Biochemist: The target is RNA polymerase sigma factor SigW: MANGQITTPTTDEQIAQKVQKGNNETFSFLVEKYELSIKRYARKFTQDSETINDITQTVFLKAFSHINSFNPKLKFSSWLYRIAHNELVNFLKKKKELPLFDFDTFWPHSAPGKKELENETEKIMMRETFEKCLAKIPAKYREVINFYYLEDLSYEEISEILQTPVSTIGVRLKRGKTILKNLCHNKNIWNNQ

The starting minibinder is: SEEEEREEALKRFSELLERLEELLKRLGVKDPEFEEDKEETLREVEKGNVGYANFILQNMFGTAIHFALEAGVDPEELRREVEEILSR

Predicted complex (target, then binder):
Amino acid sequence: MANGQITTPTTDEQIAQKVQKGNNETFSFLVEKYELSIKRYARKFTQDSETINDITQTVFLKAFSHINSFNPKLKFSSWLYRIAHNELVNFLKKKKELPLFDFDTFWPHSAPGKKELENETEKIMMRETFEKCLAKIPAKYREVINFYYLEDLSYEEISEILQTPVSTIGVRLKRGKTILKNLCHNKNIWNNQ
Amino acid sequence: SEEEEREEALKRFSELLERLEELLKRLGVKDPEFEEDKEETLREVEKGNVGYANFILQNMFGTAIHFALEAGVDPEELRREVEEILSR
Repeated sequence: MANGQITTPTTDEQIAQKVQKGNNETFSFLVEKYELSIKRYARKFTQDSETINDITQTVFLKAFSHINSFNPKLKFSSWLYRIAHNELVNFLKKKKELPLFDFDTFWPHSAPGKKELENETEKIMMRETFEKCLAKIPAKYREVINFYYLEDLSYEEISEILQTPVSTIGVRLKRGKTILKNLCHNKNIWNNQ
Repeated sequence: SEEEEREEALKRFSELLERLEELLKRLGVKDPEFEEDKEETLREVEKGNVGYANFILQNMFGTAIHFALEAGVDPEELRREVEEILSR
């Protein structure tokens, strides 16, 4: 080996413990690691970039101020996503001028014969197609697919985040996969085997 | 007043939920979470959380649309049915 020695990466839970013990500077590593993921999660609930930034900032402020309630024997990511979920629910509860019934928001956009046939690579088109398909499924299925397949959370962790029984998580995953397969003709991207 | 606005919202959400339920029955489409989602929607309206209630309702319509299309309901007819519910 050209380098001296390879060190074991510090876990999120170990960083959180350091913050619990007063080493507040290390919290920035958790912010850097999760900021983009929290913004991506918030984007599934709102398209307003200022709101996404405000919610993300509030999530990390609450995580820091409540860090002593975090149990480091459990996954930090699932604890953080529970805070994020609660903030998004609270944001929705405060909205008063949401259009009550925006048909275009929830109507699935079948391919009407218009295609984005620009000079795009096949990889870019596949990612855009997947994200477009994912955006068309109801949020409750989209959430569990995101948590299980993209964030590698267990059924039990998702159950805690959403406050939904484990059996319901399994049903939603099965349903969400079926809906996504029917909307997206690309093979099961997360089952690339 | 806030109480009058809440009562009007509750009436409006209840009407939309009833019409959506009737549509699903007519099409033979089942949503296993419909009753739970309906109860949560109405609870949140009663608490004054109209934005959150609307979010739940939009997902219920999205769910209903996907299940109906999966069951082979004609997309143009489904669109007209949903638009009629939402317009009244």

Structural biologist: All structures and binding outcomes here are computer predictions, not measurements.

Biochemist: What does E44T do to the binder?

Structural biologist: E44, in helix 2, only grazes target K93. The predicted effect is strongly negative. The mutant cannot be placed reliably on the target, and that faint contact doesn't explain why.

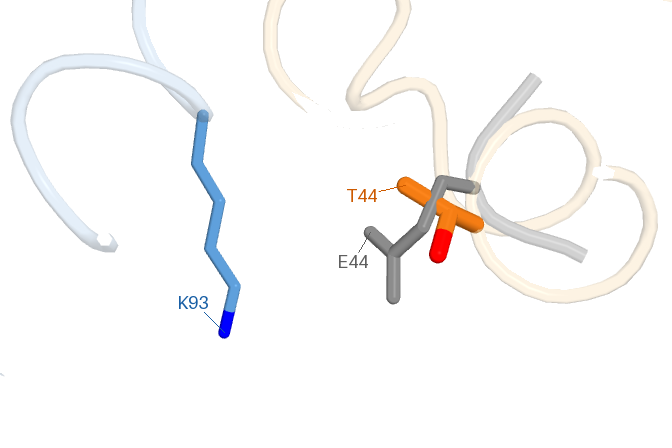
E44T near target K93, with the old side chain gray, the new one orange and target residues blue. In every panel, a dashed line is a polar contact in that particular model; some don't hold up in repeat predictions, and the text doesn't count them.

Biochemist: What about N49H?

Structural biologist: N49, in the loop before helix 3, rests against target K93. The modelled interaction gets much stronger, making this mutant the reference for what follows. Histidine keeps that contact, while binder F13 gains target F101 and binder N54 shifts from target L100 to P99. The ring may help reseat the surrounding interface.

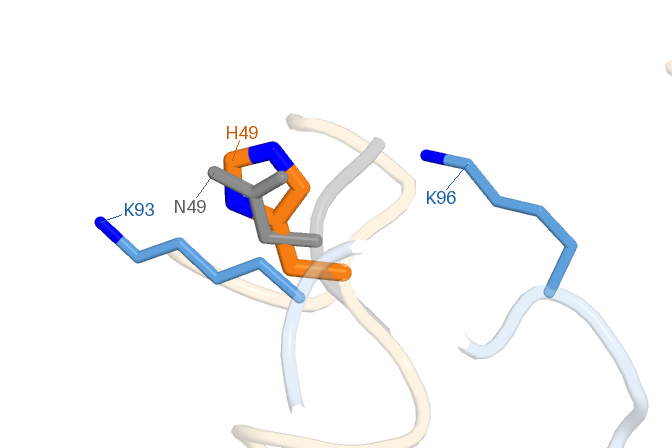
N49H with target K93 and K96.

Biochemist: And reversing a charge with K30D?

Structural biologist: This loop lysine brushes target R175. Predicted binding is essentially unchanged, so K30 stays. Aspartate finds no lasting partner, suggesting the charge matters little here.

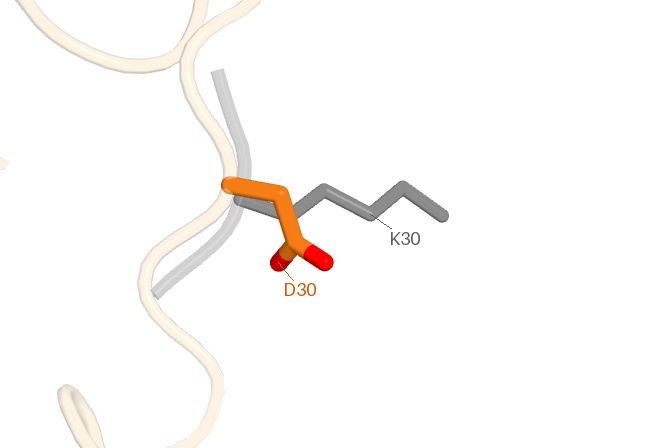
K30D, with no target residue close enough to draw.

Biochemist: How does R79F fare?

Structural biologist: R79, in helix 4, lies against target F103 and W107 and hydrogen-bonds to the backbone of target G113. The calculation disfavors the mutation. Phenylalanine keeps both aromatic partners and adds target P112, but probably cannot make up for losing arginine's polar tip.

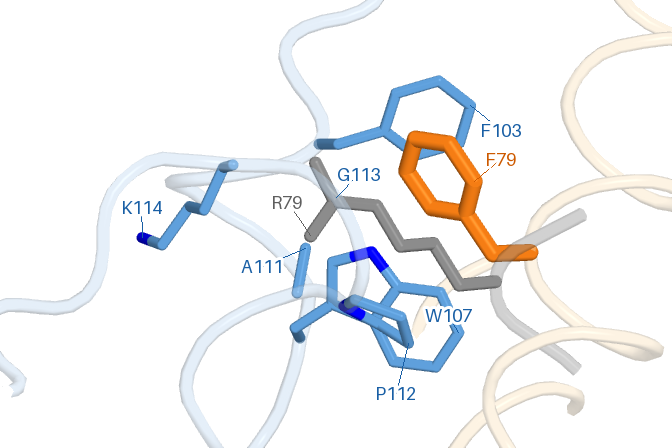
R79F with target F103, W107, P112 and G113.

Biochemist: What happens with V50P and E70L together?

Structural biologist: Both are in helix 3, where V50 contacts target K96 and P99, and E70 skims target I179 and N182. This is a better predicted binder and becomes the reference. Proline only lightly touches target K95 through P99, while leucine settles against target N182. Proline may suit the helix start, or leucine may improve packing, but their contributions can't be separated.

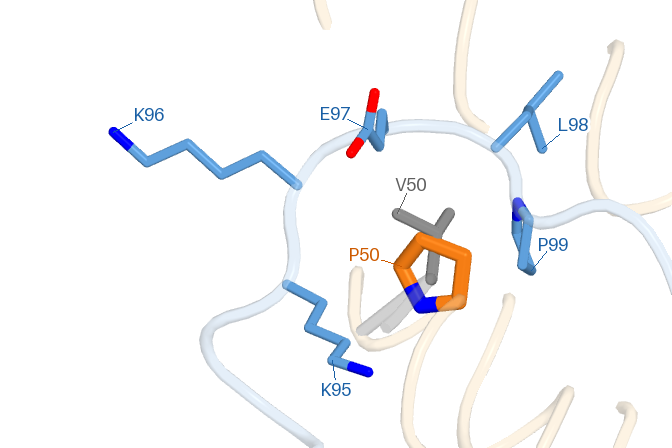
V50P beside target K95 through P99.

Biochemist: What about F67L?

Structural biologist: F67, in helix 3, leans on target R175 and I179. The predicted effect is neutral, so phenylalanine stays. Leucine meets target P138 instead, and binder D31 gains a salt bridge to target K140, perhaps offsetting hydrogen bonds lost elsewhere.

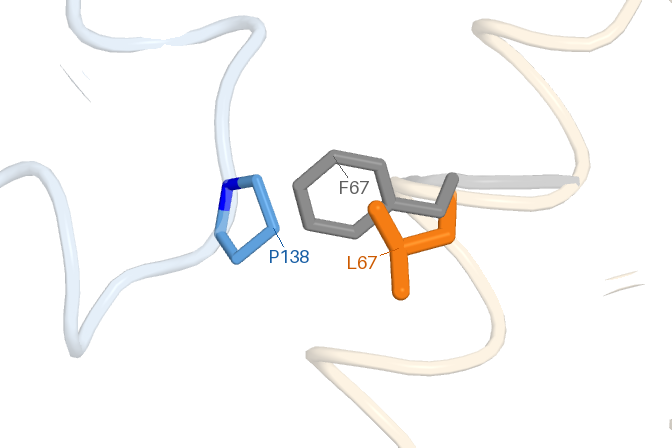
F67L near target P138, with the old binder laid onto the new pose.

Biochemist: And R79I?

Structural biologist: In this reference, R79 touches target F103 and W107 and forms a salt bridge with target D104. The modelled interaction gets much weaker. Isoleucine retains the aromatic neighbors but cannot form the bridge, again suggesting that hydrophobic contact alone falls short here.

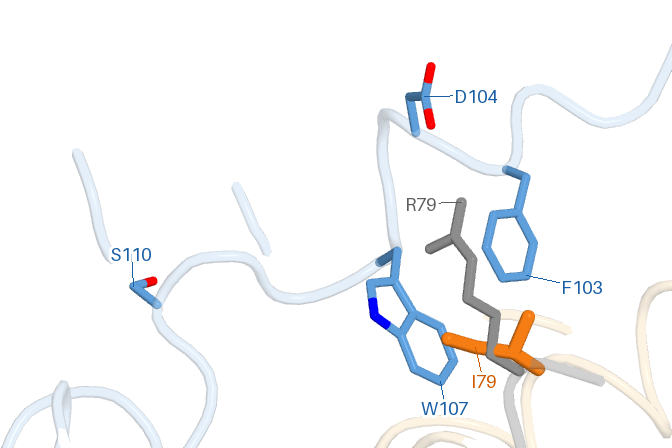
R79I with target F103, D104, W107 and S110.

Biochemist: What does D31F do?

Structural biologist: D31, in a loop, scarcely reaches target R175. The mutation is strongly disfavored by the calculation. Phenylalanine makes no stable contact, and binder K30 and N59 lose hydrogen bonds to the target, so aspartate may help position this region indirectly.

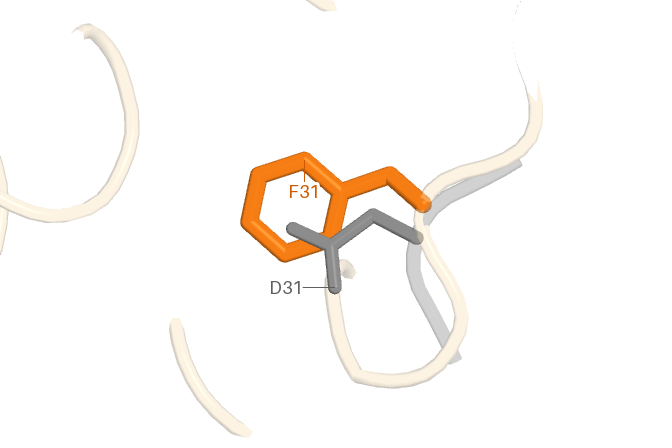
D31F, with the old binder laid onto the new pose and no target residue close enough to draw.

Biochemist: How about E44D with L70Y?

Structural biologist: E44 lightly touches target K93, and L70 sits against target N182. The pair gives a poorer predicted binder. Aspartate still grazes K93 and tyrosine adds target T178, but binder N59 loses its hydrogen bonds to the target backbone. That loss may be the cost, though either mutation could be responsible.

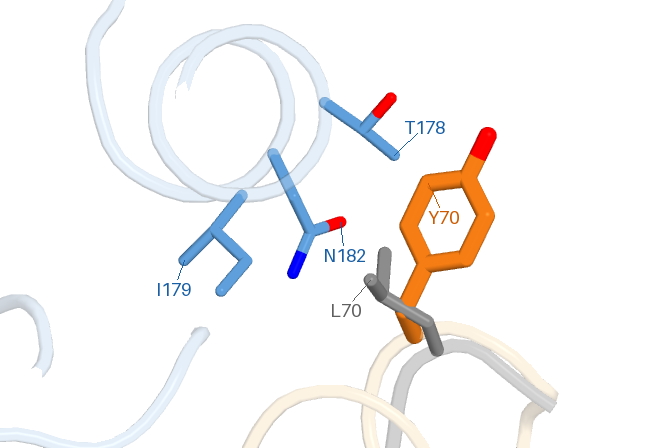
L70Y with target T178, I179 and N182.

Biochemist: And D37E?

Structural biologist: D37, in helix 2, forms a salt bridge with target K140. The predicted effect is positive, and this mutant becomes the reference. Glutamate keeps the bridge and also lies against the lysine, so its extra methylene probably gives a closer fit with the same charge.

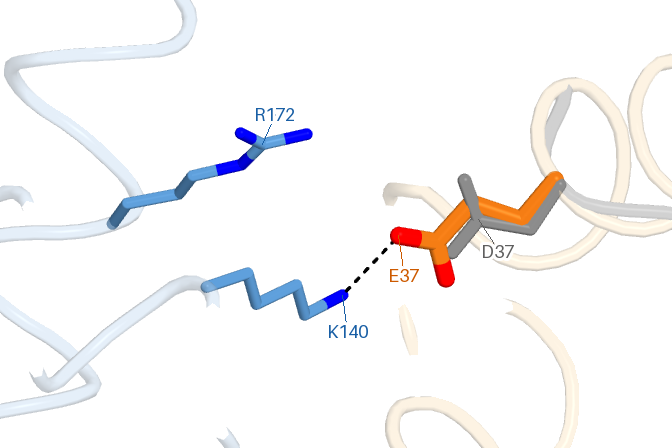
D37E with target K140 and R172.

Biochemist: What does F67L do in this background?

Structural biologist: F67 still contacts target R175 and I179. Now the mutant is a far poorer predicted binder. Leucine keeps only R175, binder K30 and N59 each lose a hydrogen bond, and no new salt bridge appears. The earlier tolerance may have depended on a rearrangement that isn't seen with E37 in the binder.

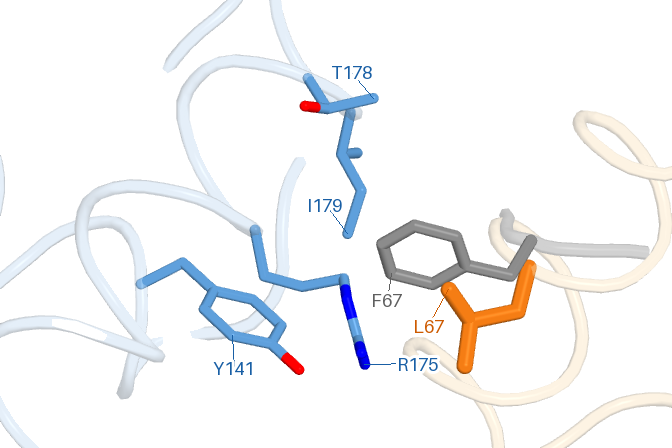
F67L with target Y141, R175, T178 and I179.

Biochemist: What about P50Y?

Structural biologist: P50 rests on target K96. The calculation shows no real preference, so proline stays. Tyrosine merely skims target K95 through P99, apparently finding no pocket for its ring.

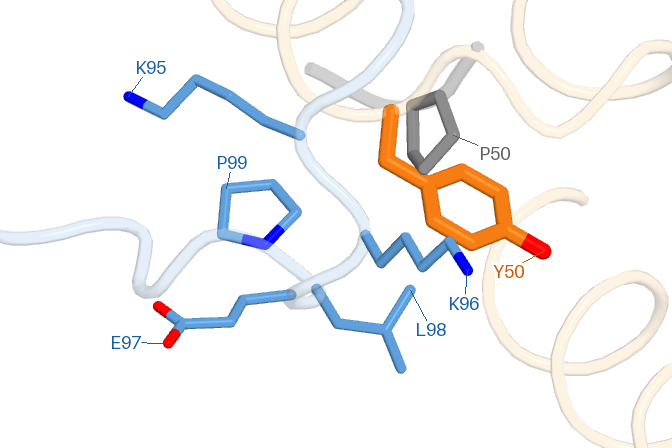
P50Y beside target K95 through P99.

Biochemist: And L57H?

Structural biologist: L57, in helix 3, presses against target F101. The predicted effect is large and negative. Histidine only brushes target L100, and F101 trades binder R12, F13 and L16 for F61 and I65. A polar ring probably disrupts the greasy cradle holding that phenylalanine.

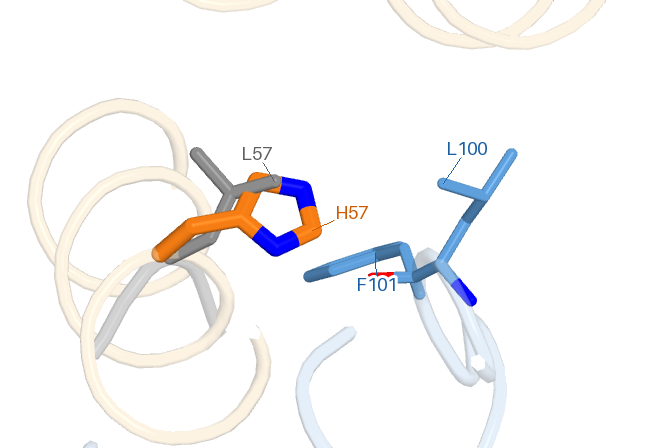
L57H with target L100 and F101.

Biochemist: How does L78F compare with the reference?

Structural biologist: L78, in helix 4, contacts target W107. The modelled interaction weakens sharply. Phenylalanine still meets the tryptophan, but binder R12 and F13 lose target F101. The extra bulk may shift this whole stretch of the target.

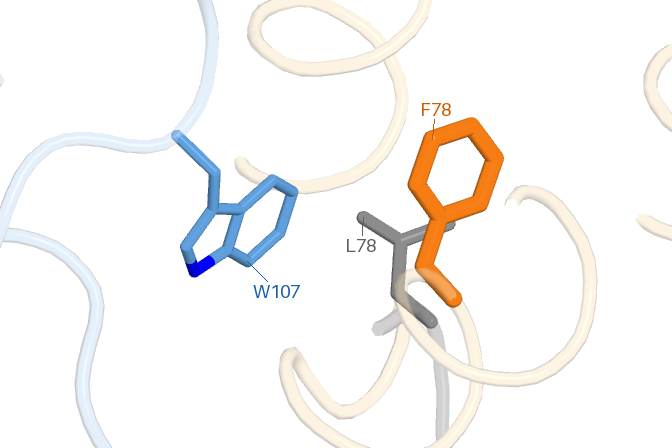
L78F with target W107.

Biochemist: What does N59D change?

Structural biologist: N59, in helix 3, touches target P138 and K140 and hydrogen-bonds to the backbone of target A139 and K140. Predicted binding stays level, so asparagine remains. Aspartate preserves both bonds, suggesting that an oxygen able to accept them is what counts.

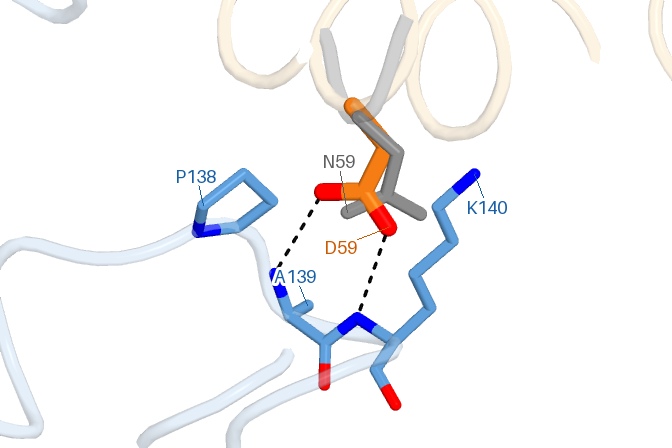
N59D with target P138, A139 and K140.

Biochemist: And Y52M?

Structural biologist: Y52, in helix 3, covers target V89, L92 and K93, and shares a backbone hydrogen bond with L92. The mutation is disfavored by the calculation. Methionine keeps everything except V89, probably because it lacks the ring's breadth.

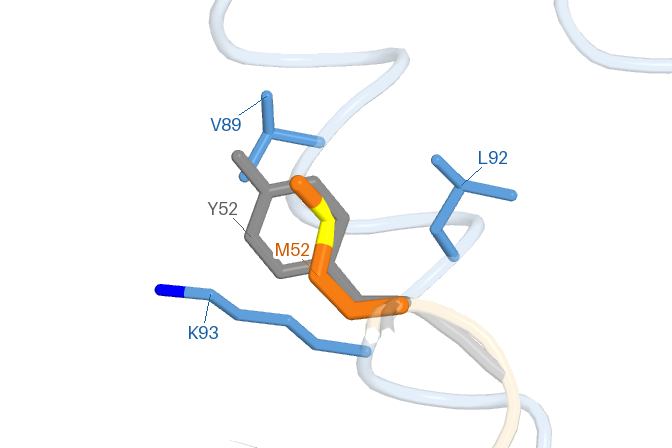
Y52M with target V89, L92 and K93.

Biochemist: Which design comes out best overall?

Structural biologist: The one carrying N49H, V50P, E70L and D37E. It is a far better predicted binder than the start, with a confidently modelled interface: SEEEEREEALKRFSELLERLEELLKRLGVKDPEFEEEKEETLREVEKGHPGYANFILQNMFGTAIHFALLAGVDPEELRREVEEILSR

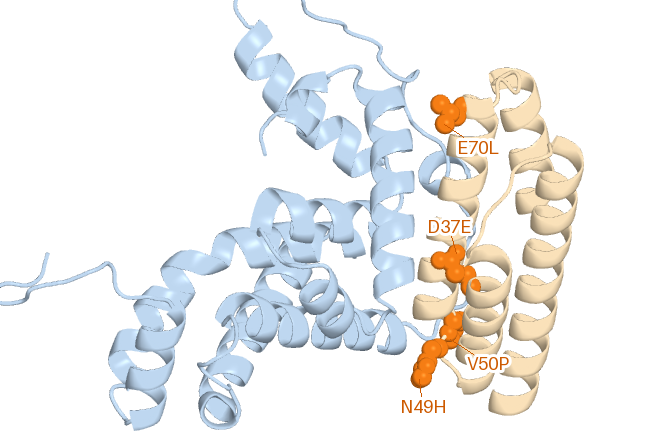
The final complex, with the target pale blue, the binder pale orange and side chains that differ from the start as orange spheres.

Biochemist: What does this target want from a binder?

Structural biologist: The predictions favor a closely fitted hydrophobic surface for target F101, F103, F106 and W107, including leucines at binder positions 57 and 78, with arginine at 79 offering both packing and a polar tip. Along binder helix 3, they favor tyrosine at 52 against target V89 and L92, a hydrogen-bond acceptor at 59 for the target backbone, and phenylalanine at 67 against target R175 and I179, at least once glutamate occupies binder position 37. That glutamate pairs with target K140, while binder H49 suits target K93. Binder P50 and L70 are supported only as a pair, and position 50 also accepts tyrosine.

The calculations argue against histidine at binder position 57, a bulkier ring at 78 and purely hydrophobic side chains at 79. They also favor keeping binder D31 and E44: a residue that hardly touches the target is not necessarily free to change.